User: Which surface of the copper chaperone CopZ, from Gammaproteobacteria, does this antibody Fv cover?

Target: MSSLQFNVQQMTCNNCVKHVTEALMAVAGVTDVQVSLEDSKVTVAGSADSAALISALDAAGYPAAAAGAHAGHTTCCGGCS

Starting antibody: VH: QVQLVQSGAEVKKPGSSVKVSCKASGGSFGGHIVSWVRQAPGQGLEWMGWIHPVFGLTNYAQKFQGRVIITADESSNTAYMELNSLKSEDTAVYYCAKYELILENGGRYTPVLVMDIWGQGTMVTVSS VL: DIVLTQTPLSLPVSLGDQASISCRSSQSLVNSSGNNVLHWYLQKPGQSPKLLIYKASDRFSGVPDRFSGSGSGTDFTLKISRVEAEDLGVYFCSQFLSNSILTFGAGTKLELK

Folding the sequences together gives this model.
């Protein structure tokens, strides 16, 4: 019944959308995935844990954070080594 | 065109385990999800679980949770399904199948997953 | 779990007959895009299953146009306008709306009278 939204980095093309979707769909409890390439966001429906989803995205090469966390002050385009 | 080639038939005793392989030939899995489906003699199809072979993420049908282990070796383009604690009811043909993701774009991308390529099947017979 | 109920379980036909196979879902199979994620597979004798129809009505590559799928929500139909010998086998409907759980109908055996 719940859905979770994530800001997803490195998602720049249609192949990225495919890979992100496949990684999320493999997580237990996921029932639907919607991807906005324009907004760099994914919405995941189901019972899957937020940490598991972020871990799956990171393992796929797409670092992600929950949308609406204080992400507006934490976005770093490669400066935080 | 990629083909899925499975290991040969097996005869097993109750209580033992079987591990069936599924190798992509003429290409690779291409990062696609691989599913395992079985069919007991004269029966319908029963989904067992799937794996994303690049990331090792798995999802198992509840009936098989705790008895099935699905793995993949990306470097060899091979997926495996291991079923433990075999019973006579596990006598079946075991198929692997590759998923294809069809992305619908009507303003946002949503997935449709289909099993477009199937292996030839592996007969596993469990008898005492 | 989403339960798929196929009817009939056995469908005896003569070559050239029209055949109709029903699949009913315990829940709506409409995803967030409005697509019916109900698929049909054919398993010919001695062969692996093969994809026939996806999204309720779209024919997969190489599938003859005598096959048509229809329906939405919970009730779906596969029709064969003129049965040929190569169409004999078991037809399965399948759903993947809940990506954690894939299910199949019990199958409909299309066989000669």
């Amino acid at each position: 019944m719940s859905s979770l939204q994530f800001n997803v980095q490195q998602m720049t093309c249609n192949n990225c959308v495919k890979h992100v979707t496949e990684a999320l769909m493999a997580v237990a409890g996921v029932t639907d995935v919607q991807v906005s390439l324009e907004d760099s966001k994914v919405t995941v429906a189901g019972s899957a844990d937020s940490a598991a989803l972020i871990s799956a995205l990171d393992a796929a090469g797409y670092p992600a954070a929950a949308a609406g966390a204080h992400a507006g002050h934490t976005t770093c385009c490669g400066g935080c080594s | 065109q990629v083909q899925l080639v499975q290991s040969g038939a097996e005869v097993k005793k109750p209580g033992s385990s079987v591990k069936v392989s599924c190798k992509a030939s003429g290409g690779s899995f291409g990062g696609h999800i691989v599913s395992w489906v079985r069919q007991a003699p004269g029966q319908g199809l029963e989904w067992m679980g799937w794996i994303h072979p690049v990331f090792g993420l798995t999802n198992y049908a509840q009936k098989f949770q705790g008895r099935v282990i699905i793995t993949a070796d990306e470097s060899s383009n091979t997926a495996y399904m291991e079923l433990n604690s075999l019973k006579s009811e596990d006598t079946a043909v075991y198929y692997c199948a590759k998923y294809e993701l069809i992305l619908e774009n009507g303003g946002r991308y949503t997935p449709v997953l289909v099993m477009d390529i199937w292996g030839q099947g592996t007969m596993v017979t469990v008898s005492s | 779990d989403i339960v798929l109920t196929q009817t009939p379980l056995s469908l005896p036909v003569s070559l050239g007959d029209q055949a109709s196979i029903s699949c009913r879902s315990s829940q709506s199979l409409v995803n967030s895009s409005g697509n019916n994620v109900l698929h049909w597979y054919l398993q010919k004798p001695g062969q692996s299953p093969k994809l026939l129809i996806y999204k309720a009505s779209d024919r997969f590559s190489g599938v003859p146009d005598r096959f048509s799928g229809s329906g939405s929500g919970t009730d779906f139909t596969l029709k064969i306008s003129r049965v040929e010998a190569e169409d004999l086998g078991v037809y399965f409907c399948s759903q993947f709306l809940s990506n954690s759980i894939l299910t199949f109908g019990a199958g409909t055996k299309l066989e000669l009278k």

Advisor: The site spans a helical stretch from Asn14 to Ala26, the following loop, and a strand from Thr31 to Ser36. Numbering runs sequentially along each chain, including the antibody's. All structures and binding effects here come from evaluating computer models, not from measurement.

User: What do heavy-chain P111A and light-chain V37L do?

Advisor: The modelled interface improves, and this mutant becomes the parent sequence. The starting antibody has no reliable placement. Now Ala111, in CDR-H3, grazes target Thr21, Met25, Asp32 and Val33, while light-chain Leu37, in CDR-L1, brushes target Thr31. Such faint contacts explain little, though losing proline may let the loop settle differently.

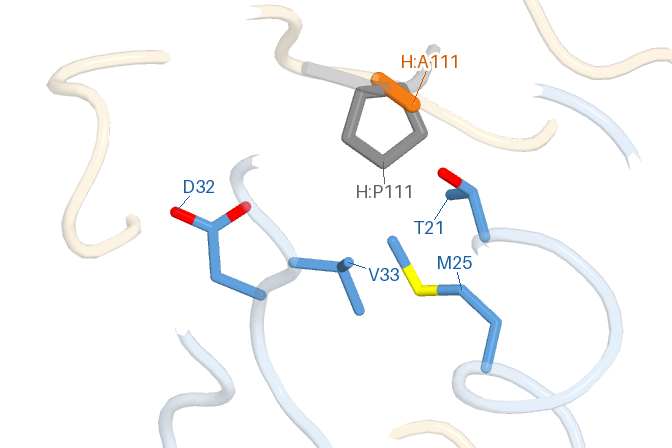
Heavy-chain P111A, with the old side chain gray, the new orange, and target Thr21, Met25, Asp32 and Val33 blue. Dashes in these pictures mark polar contacts in a single prediction; the text goes by what most predictions agree on, which may be fewer bonds.

User: What about heavy-chain L57F, in CDR-H2?

Advisor: Predicted binding is essentially unchanged, so the parent sequence stays. Leucine rests on target Ala26, and phenylalanine also reaches Ala56. Losses elsewhere may offset that: heavy-chain Leu101 leaves target Lys18, and light-chain Asn99 leaves target Val27 and Ala28.

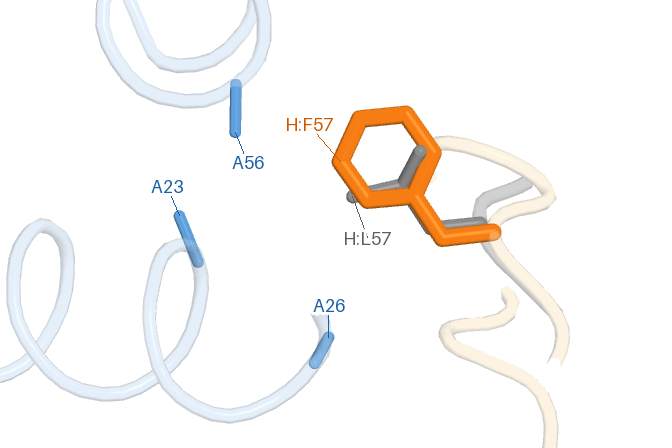
Heavy-chain L57F with target Ala23, Ala26 and Ala56.

User: And heavy-chain H52N with Y109W?

Advisor: The pair is predicted to be harmful and is dropped. His52 lies against target Glu22 and Ala26. Tyr109 nestles among target Asn14, Val17 and Leu37, hydrogen-bonds to Asn14, and pairs backbones with Val35. The mutant cannot be placed reliably; either lost histidine packing or tryptophan's bulk could be responsible.

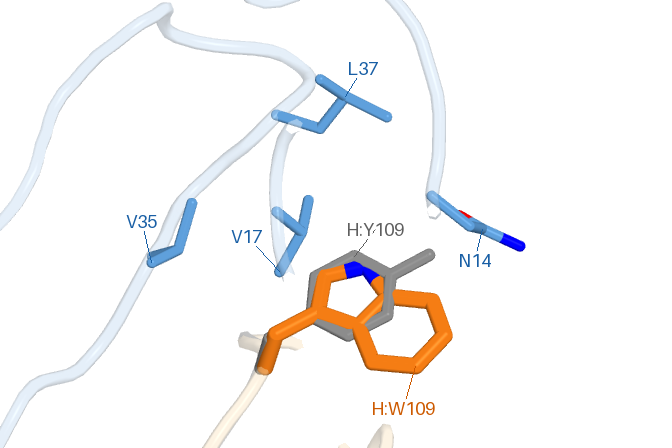
Heavy-chain Y109W with target Asn14, Val17, Val35 and Leu37.

User: How does heavy-chain N59L fare with light-chain S33R?

Advisor: The modelled interface deteriorates, leaving no dependable pose, and neither change is kept. Asn59 touches target Ala28, while Ser33 hydrogen-bonds to target Asp32 and Gln34. Arginine could complement aspartate's charge but may be too long for serine's close bonds.

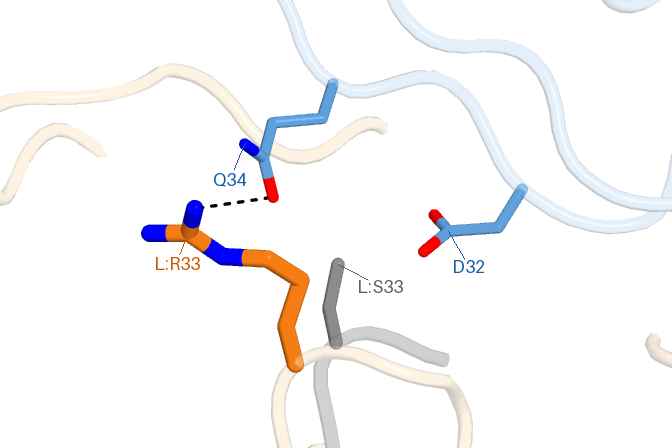
Light-chain S33R with target Asp32 and Gln34.

User: What if light-chain S33T accompanies heavy-chain L103N?

Advisor: Predicted binding is reduced, the pose becomes uncertain, and both are discarded. Threonine retains the hydroxyl that Ser33 offers target Asp32 and Gln34, but adds a methyl group. Asparagine puts a polar amide where Leu103 covers target Val17 and Lys18. Either could cause the loss.

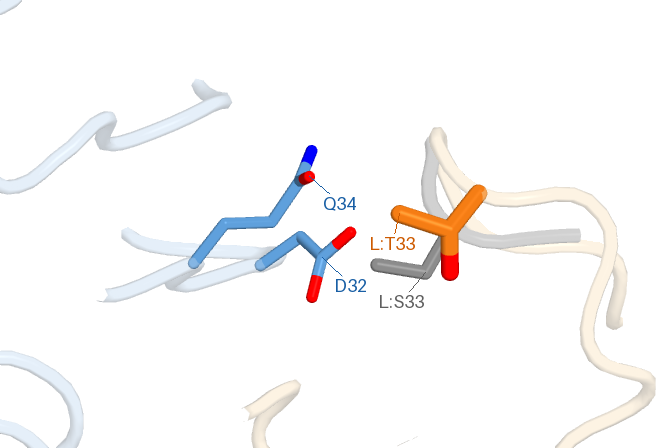
Light-chain S33T with target Asp32 and Gln34.

User: What does heavy-chain L101T do alone?

Advisor: It is predicted to improve binding and joins the parent sequence. Leucine packs against target Lys18, Thr21 and Glu22. Threonine keeps the Lys18 and Glu22 contacts and hydrogen-bonds to both, using its backbone for Lys18. A small polar residue plausibly suits this charged patch. Heavy-chain Leu103 and Ala111 also gain packing on the helix, though light-chain Asn99 loses bonds to the target backbone.

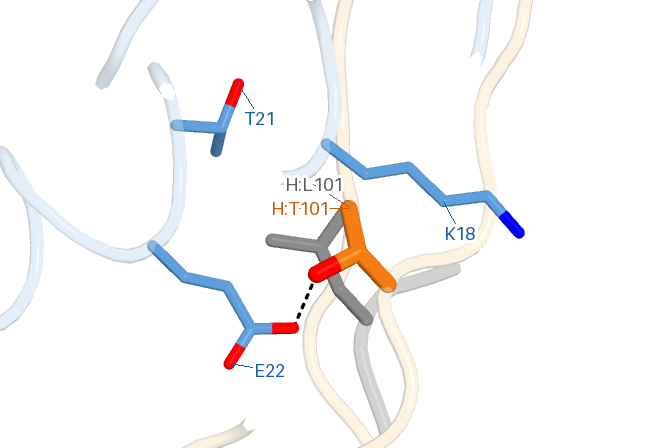
Heavy-chain L101T with target Lys18, Thr21 and Glu22.

User: And heavy-chain T101R?

Advisor: The modelled interface deteriorates sharply, so threonine stays. No credible pose remains. Arginine might pair with target Glu22, but probably needs more room than threonine and brings positive charge near target Lys18.

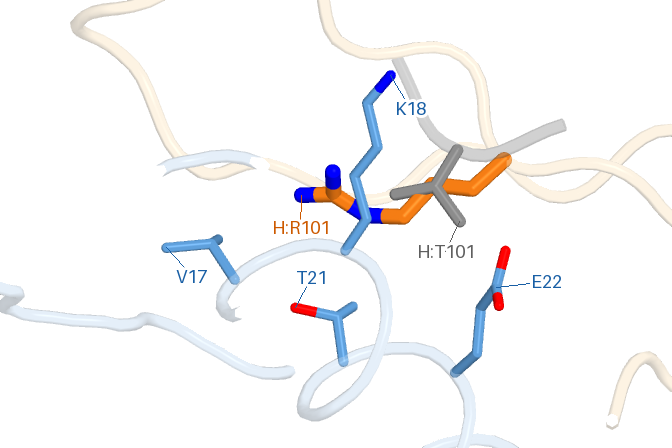
Heavy-chain T101R with target Val17, Lys18, Thr21 and Glu22.

User: How about heavy-chain L57I with T101F?

Advisor: Together they are predicted to impair binding severely, and are rejected. With no reliable placement, the cause is uncertain. Isoleucine alters the shape lying against target Ala26 and Val27. Phenylalanine lacks threonine's hydroxyl for target Glu22 and, like arginine, may be too large.

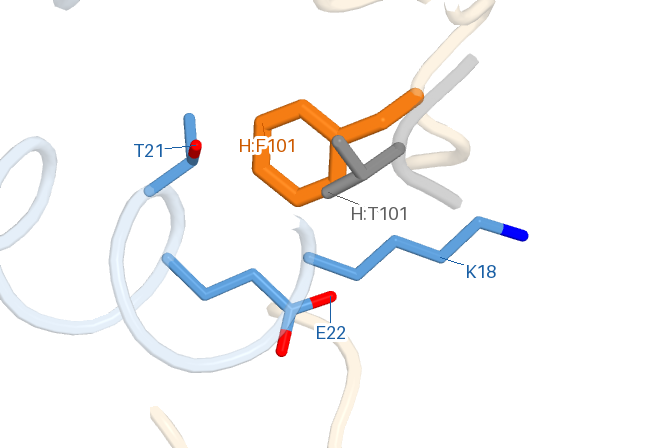
Heavy-chain T101F with target Lys18, Thr21 and Glu22.

User: What happens with heavy-chain L103P?

Advisor: Predicted binding is greatly reduced, and leucine is retained. Leu103 covers target Asn14, Val17 and Lys18, whereas the mutant finds no convincing pose. Proline has less reach and constrains the backbone, so it may disturb both packing and loop shape.

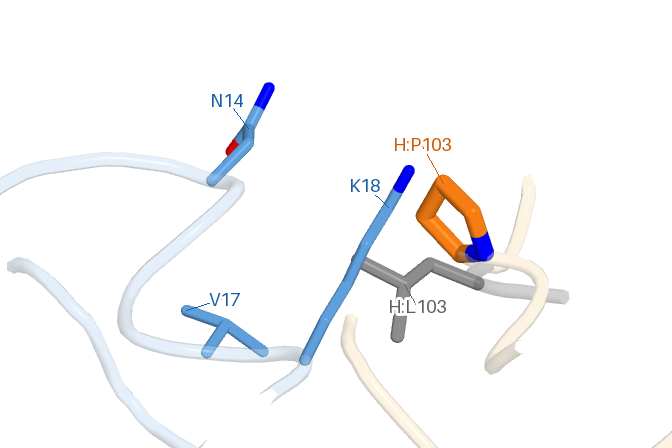
Heavy-chain L103P with target Asn14, Val17 and Lys18.

User: And heavy-chain R108T with Y109F?

Advisor: This combination is predicted to be helpful and is carried forward. Arg108 only skims target Gln34 and Val35, while threonine, a residue suited to strands, sits against them. Phe109 gives up the hydrogen bond to target Asn14 but preserves packing on Asn14, Val17, Val35 and Leu37, and the backbone pairing with Val35. The hydroxyl looks dispensable, though neither change can take sole credit.

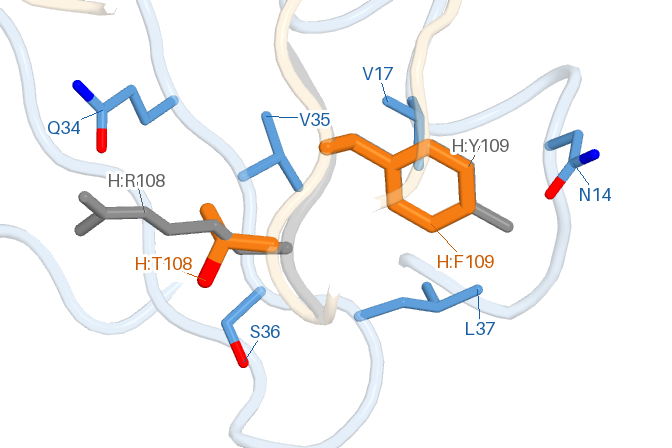
Heavy-chain R108T and Y109F with target Asn14, Val17, Gln34, Val35, Ser36 and Leu37.

User: What follows from heavy-chain I33K and F55R?

Advisor: Predicted binding is improved, and both enter the parent sequence. Ile33, in CDR-H1, contacts target Glu22 and Ala26; lysine merely brushes Met25. Phe55, in CDR-H2, lies on target Ala23, Ala59 and Ala60; arginine just grazes Ala26. These thinner contacts do not explain the gain. The pose shifts, bringing heavy-chain Leu57 onto target Ala28 and light-chain Ser33 against target Gln34, but also heavy-chain Glu100 near the like-charged target Glu22.

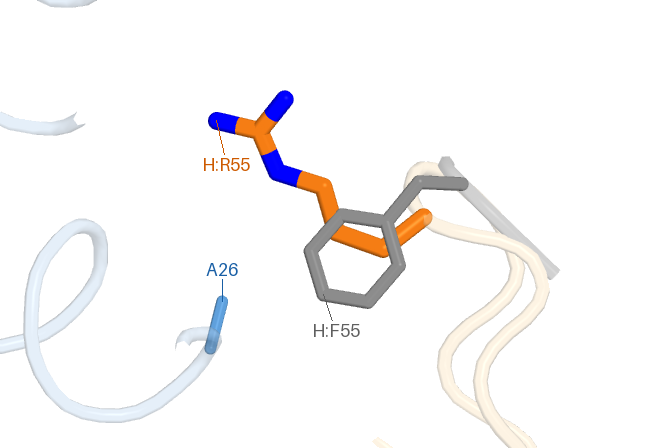
Heavy-chain F55R near target Ala26, with the old antibody overlaid on the new pose.

User: What about heavy-chain T101L with F109Y?

Advisor: Restoring these original residues is predicted to be harmless but no gain, so the parent sequence stands. Leu101 trades the hydrogen bond with target Glu22 for packing on Thr21, Tyr109 regains its bond to target Asn14, and heavy-chain Leu113 leaves target Met25. The effects may cancel, or both may be small here.

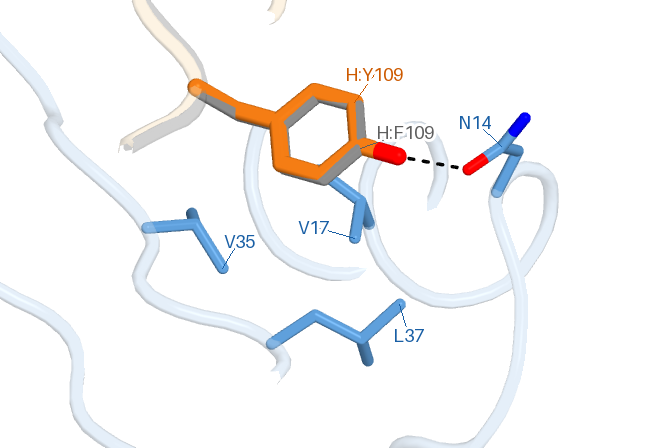
Heavy-chain F109Y with target Asn14, Val17, Val35 and Leu37.

User: And heavy-chain F109G?

Advisor: It is predicted to be very harmful and is not kept. Glycine still pairs with the backbone of target Val35, but all packing on Asn14, Val17, Val35 and Leu37 disappears. That suggests the ring is a major anchor, although glycine may also loosen the loop.

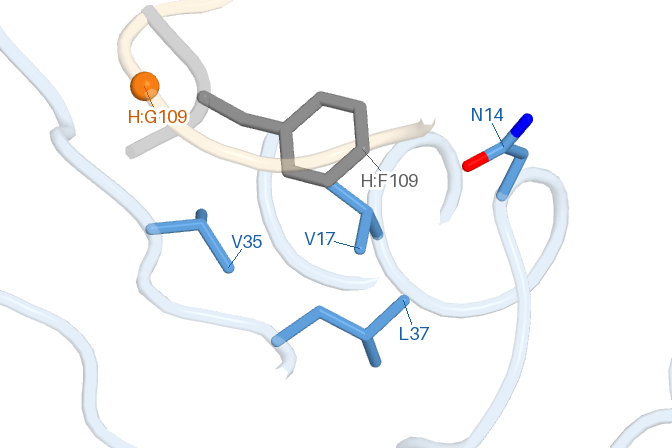
Heavy-chain F109G with target Asn14, Val17, Val35 and Leu37.

User: How do light-chain S98T and N99W, in CDR-L3, fare?

Advisor: The modelled interface deteriorates, and both are set aside. Thr98 presses on target Thr31, which serine only brushes. Trp99 spreads across target Met25 and Val30 through Val33, but loses asparagine's hydrogen bonds to the Met25 and Val30 backbone. Broader contact may not repay leaving those polar groups unpartnered.

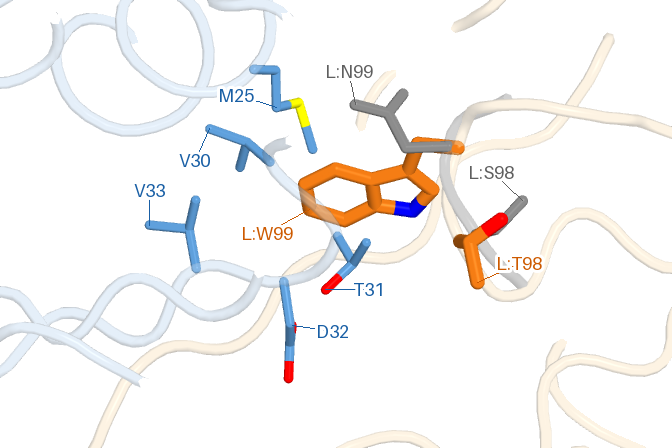
Light-chain S98T and N99W with target Met25, Val30, Thr31, Asp32 and Val33.

User: What does heavy-chain L113I do?

Advisor: It leaves predicted binding about unchanged, so leucine remains. Both isomers pack against target Met25, suggesting some tolerance of shape, though heavy-chain Phe109 loses contact with target Leu37.

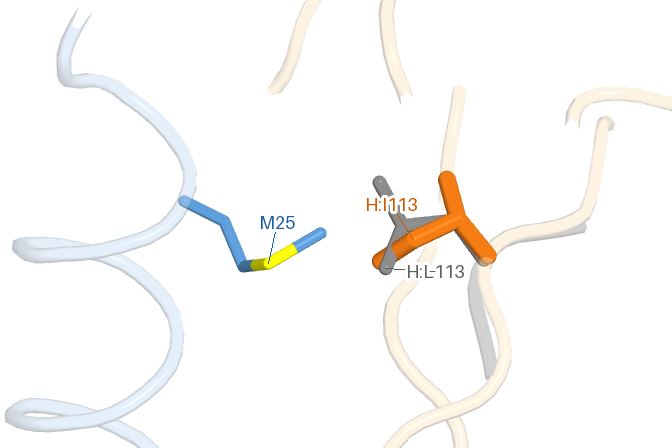
Heavy-chain L113I with target Met25.

User: Which design is best overall, and what does this target want?

Advisor: The best carries heavy-chain I33K, F55R, L101T, R108T, Y109F and P111A, plus light-chain V37L. Its predicted binding is greatly improved over the start, with a confidently modelled interface.

Final antibody: VH: QVQLVQSGAEVKKPGSSVKVSCKASGGSFGGHKVSWVRQAPGQGLEWMGWIHPVRGLTNYAQKFQGRVIITADESSNTAYMELNSLKSEDTAVYYCAKYETILENGGTFTAVLVMDIWGQGTMVTVSS VL: DIVLTQTPLSLPVSLGDQASISCRSSQSLVNSSGNNLLHWYLQKPGQSPKLLIYKASDRFSGVPDRFSGSGSGTDFTLKISRVEAEDLGVYFCSQFLSNSILTFGAGTKLELK

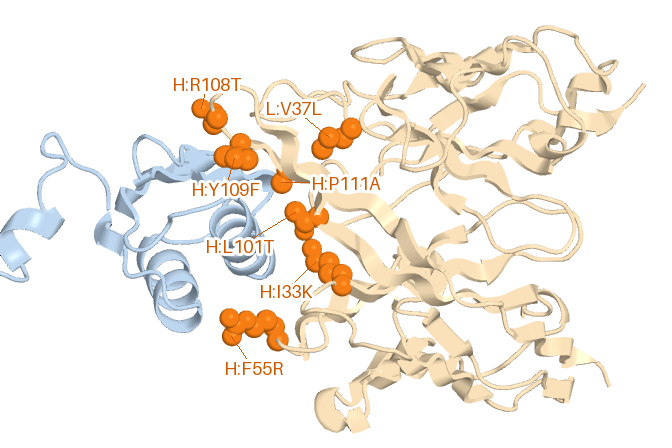
The final complex, with the target pale blue, the antibody pale orange and changed side chains as orange spheres.

The predictions favor a CDR-H3 that grips both helix and strand. In the heavy chain, that means phenylalanine or tyrosine at 109 against target Val17, Val35 and Leu37, with Thr108 alongside, leucine at 103 over Val17 and Lys18, and leucine or isoleucine at 113 on Met25. At the charged patch, heavy-chain His32 and Thr101 hydrogen-bond to target Glu22, while heavy-chain Glu100 forms a salt bridge with target Lys18.

From the light chain, they favor small polar residues: Asn31, Ser32 and Ser33 bonding to target Asp32, and Asn99 bonding to the target backbone.

They disfavor arginine at heavy-chain 101, proline at 103 and glycine at 109. Phenylalanine at heavy-chain 101, tryptophan at heavy-chain 109 or light-chain 99, and replacements for light-chain Ser33 also look risky, although each appears only alongside another change.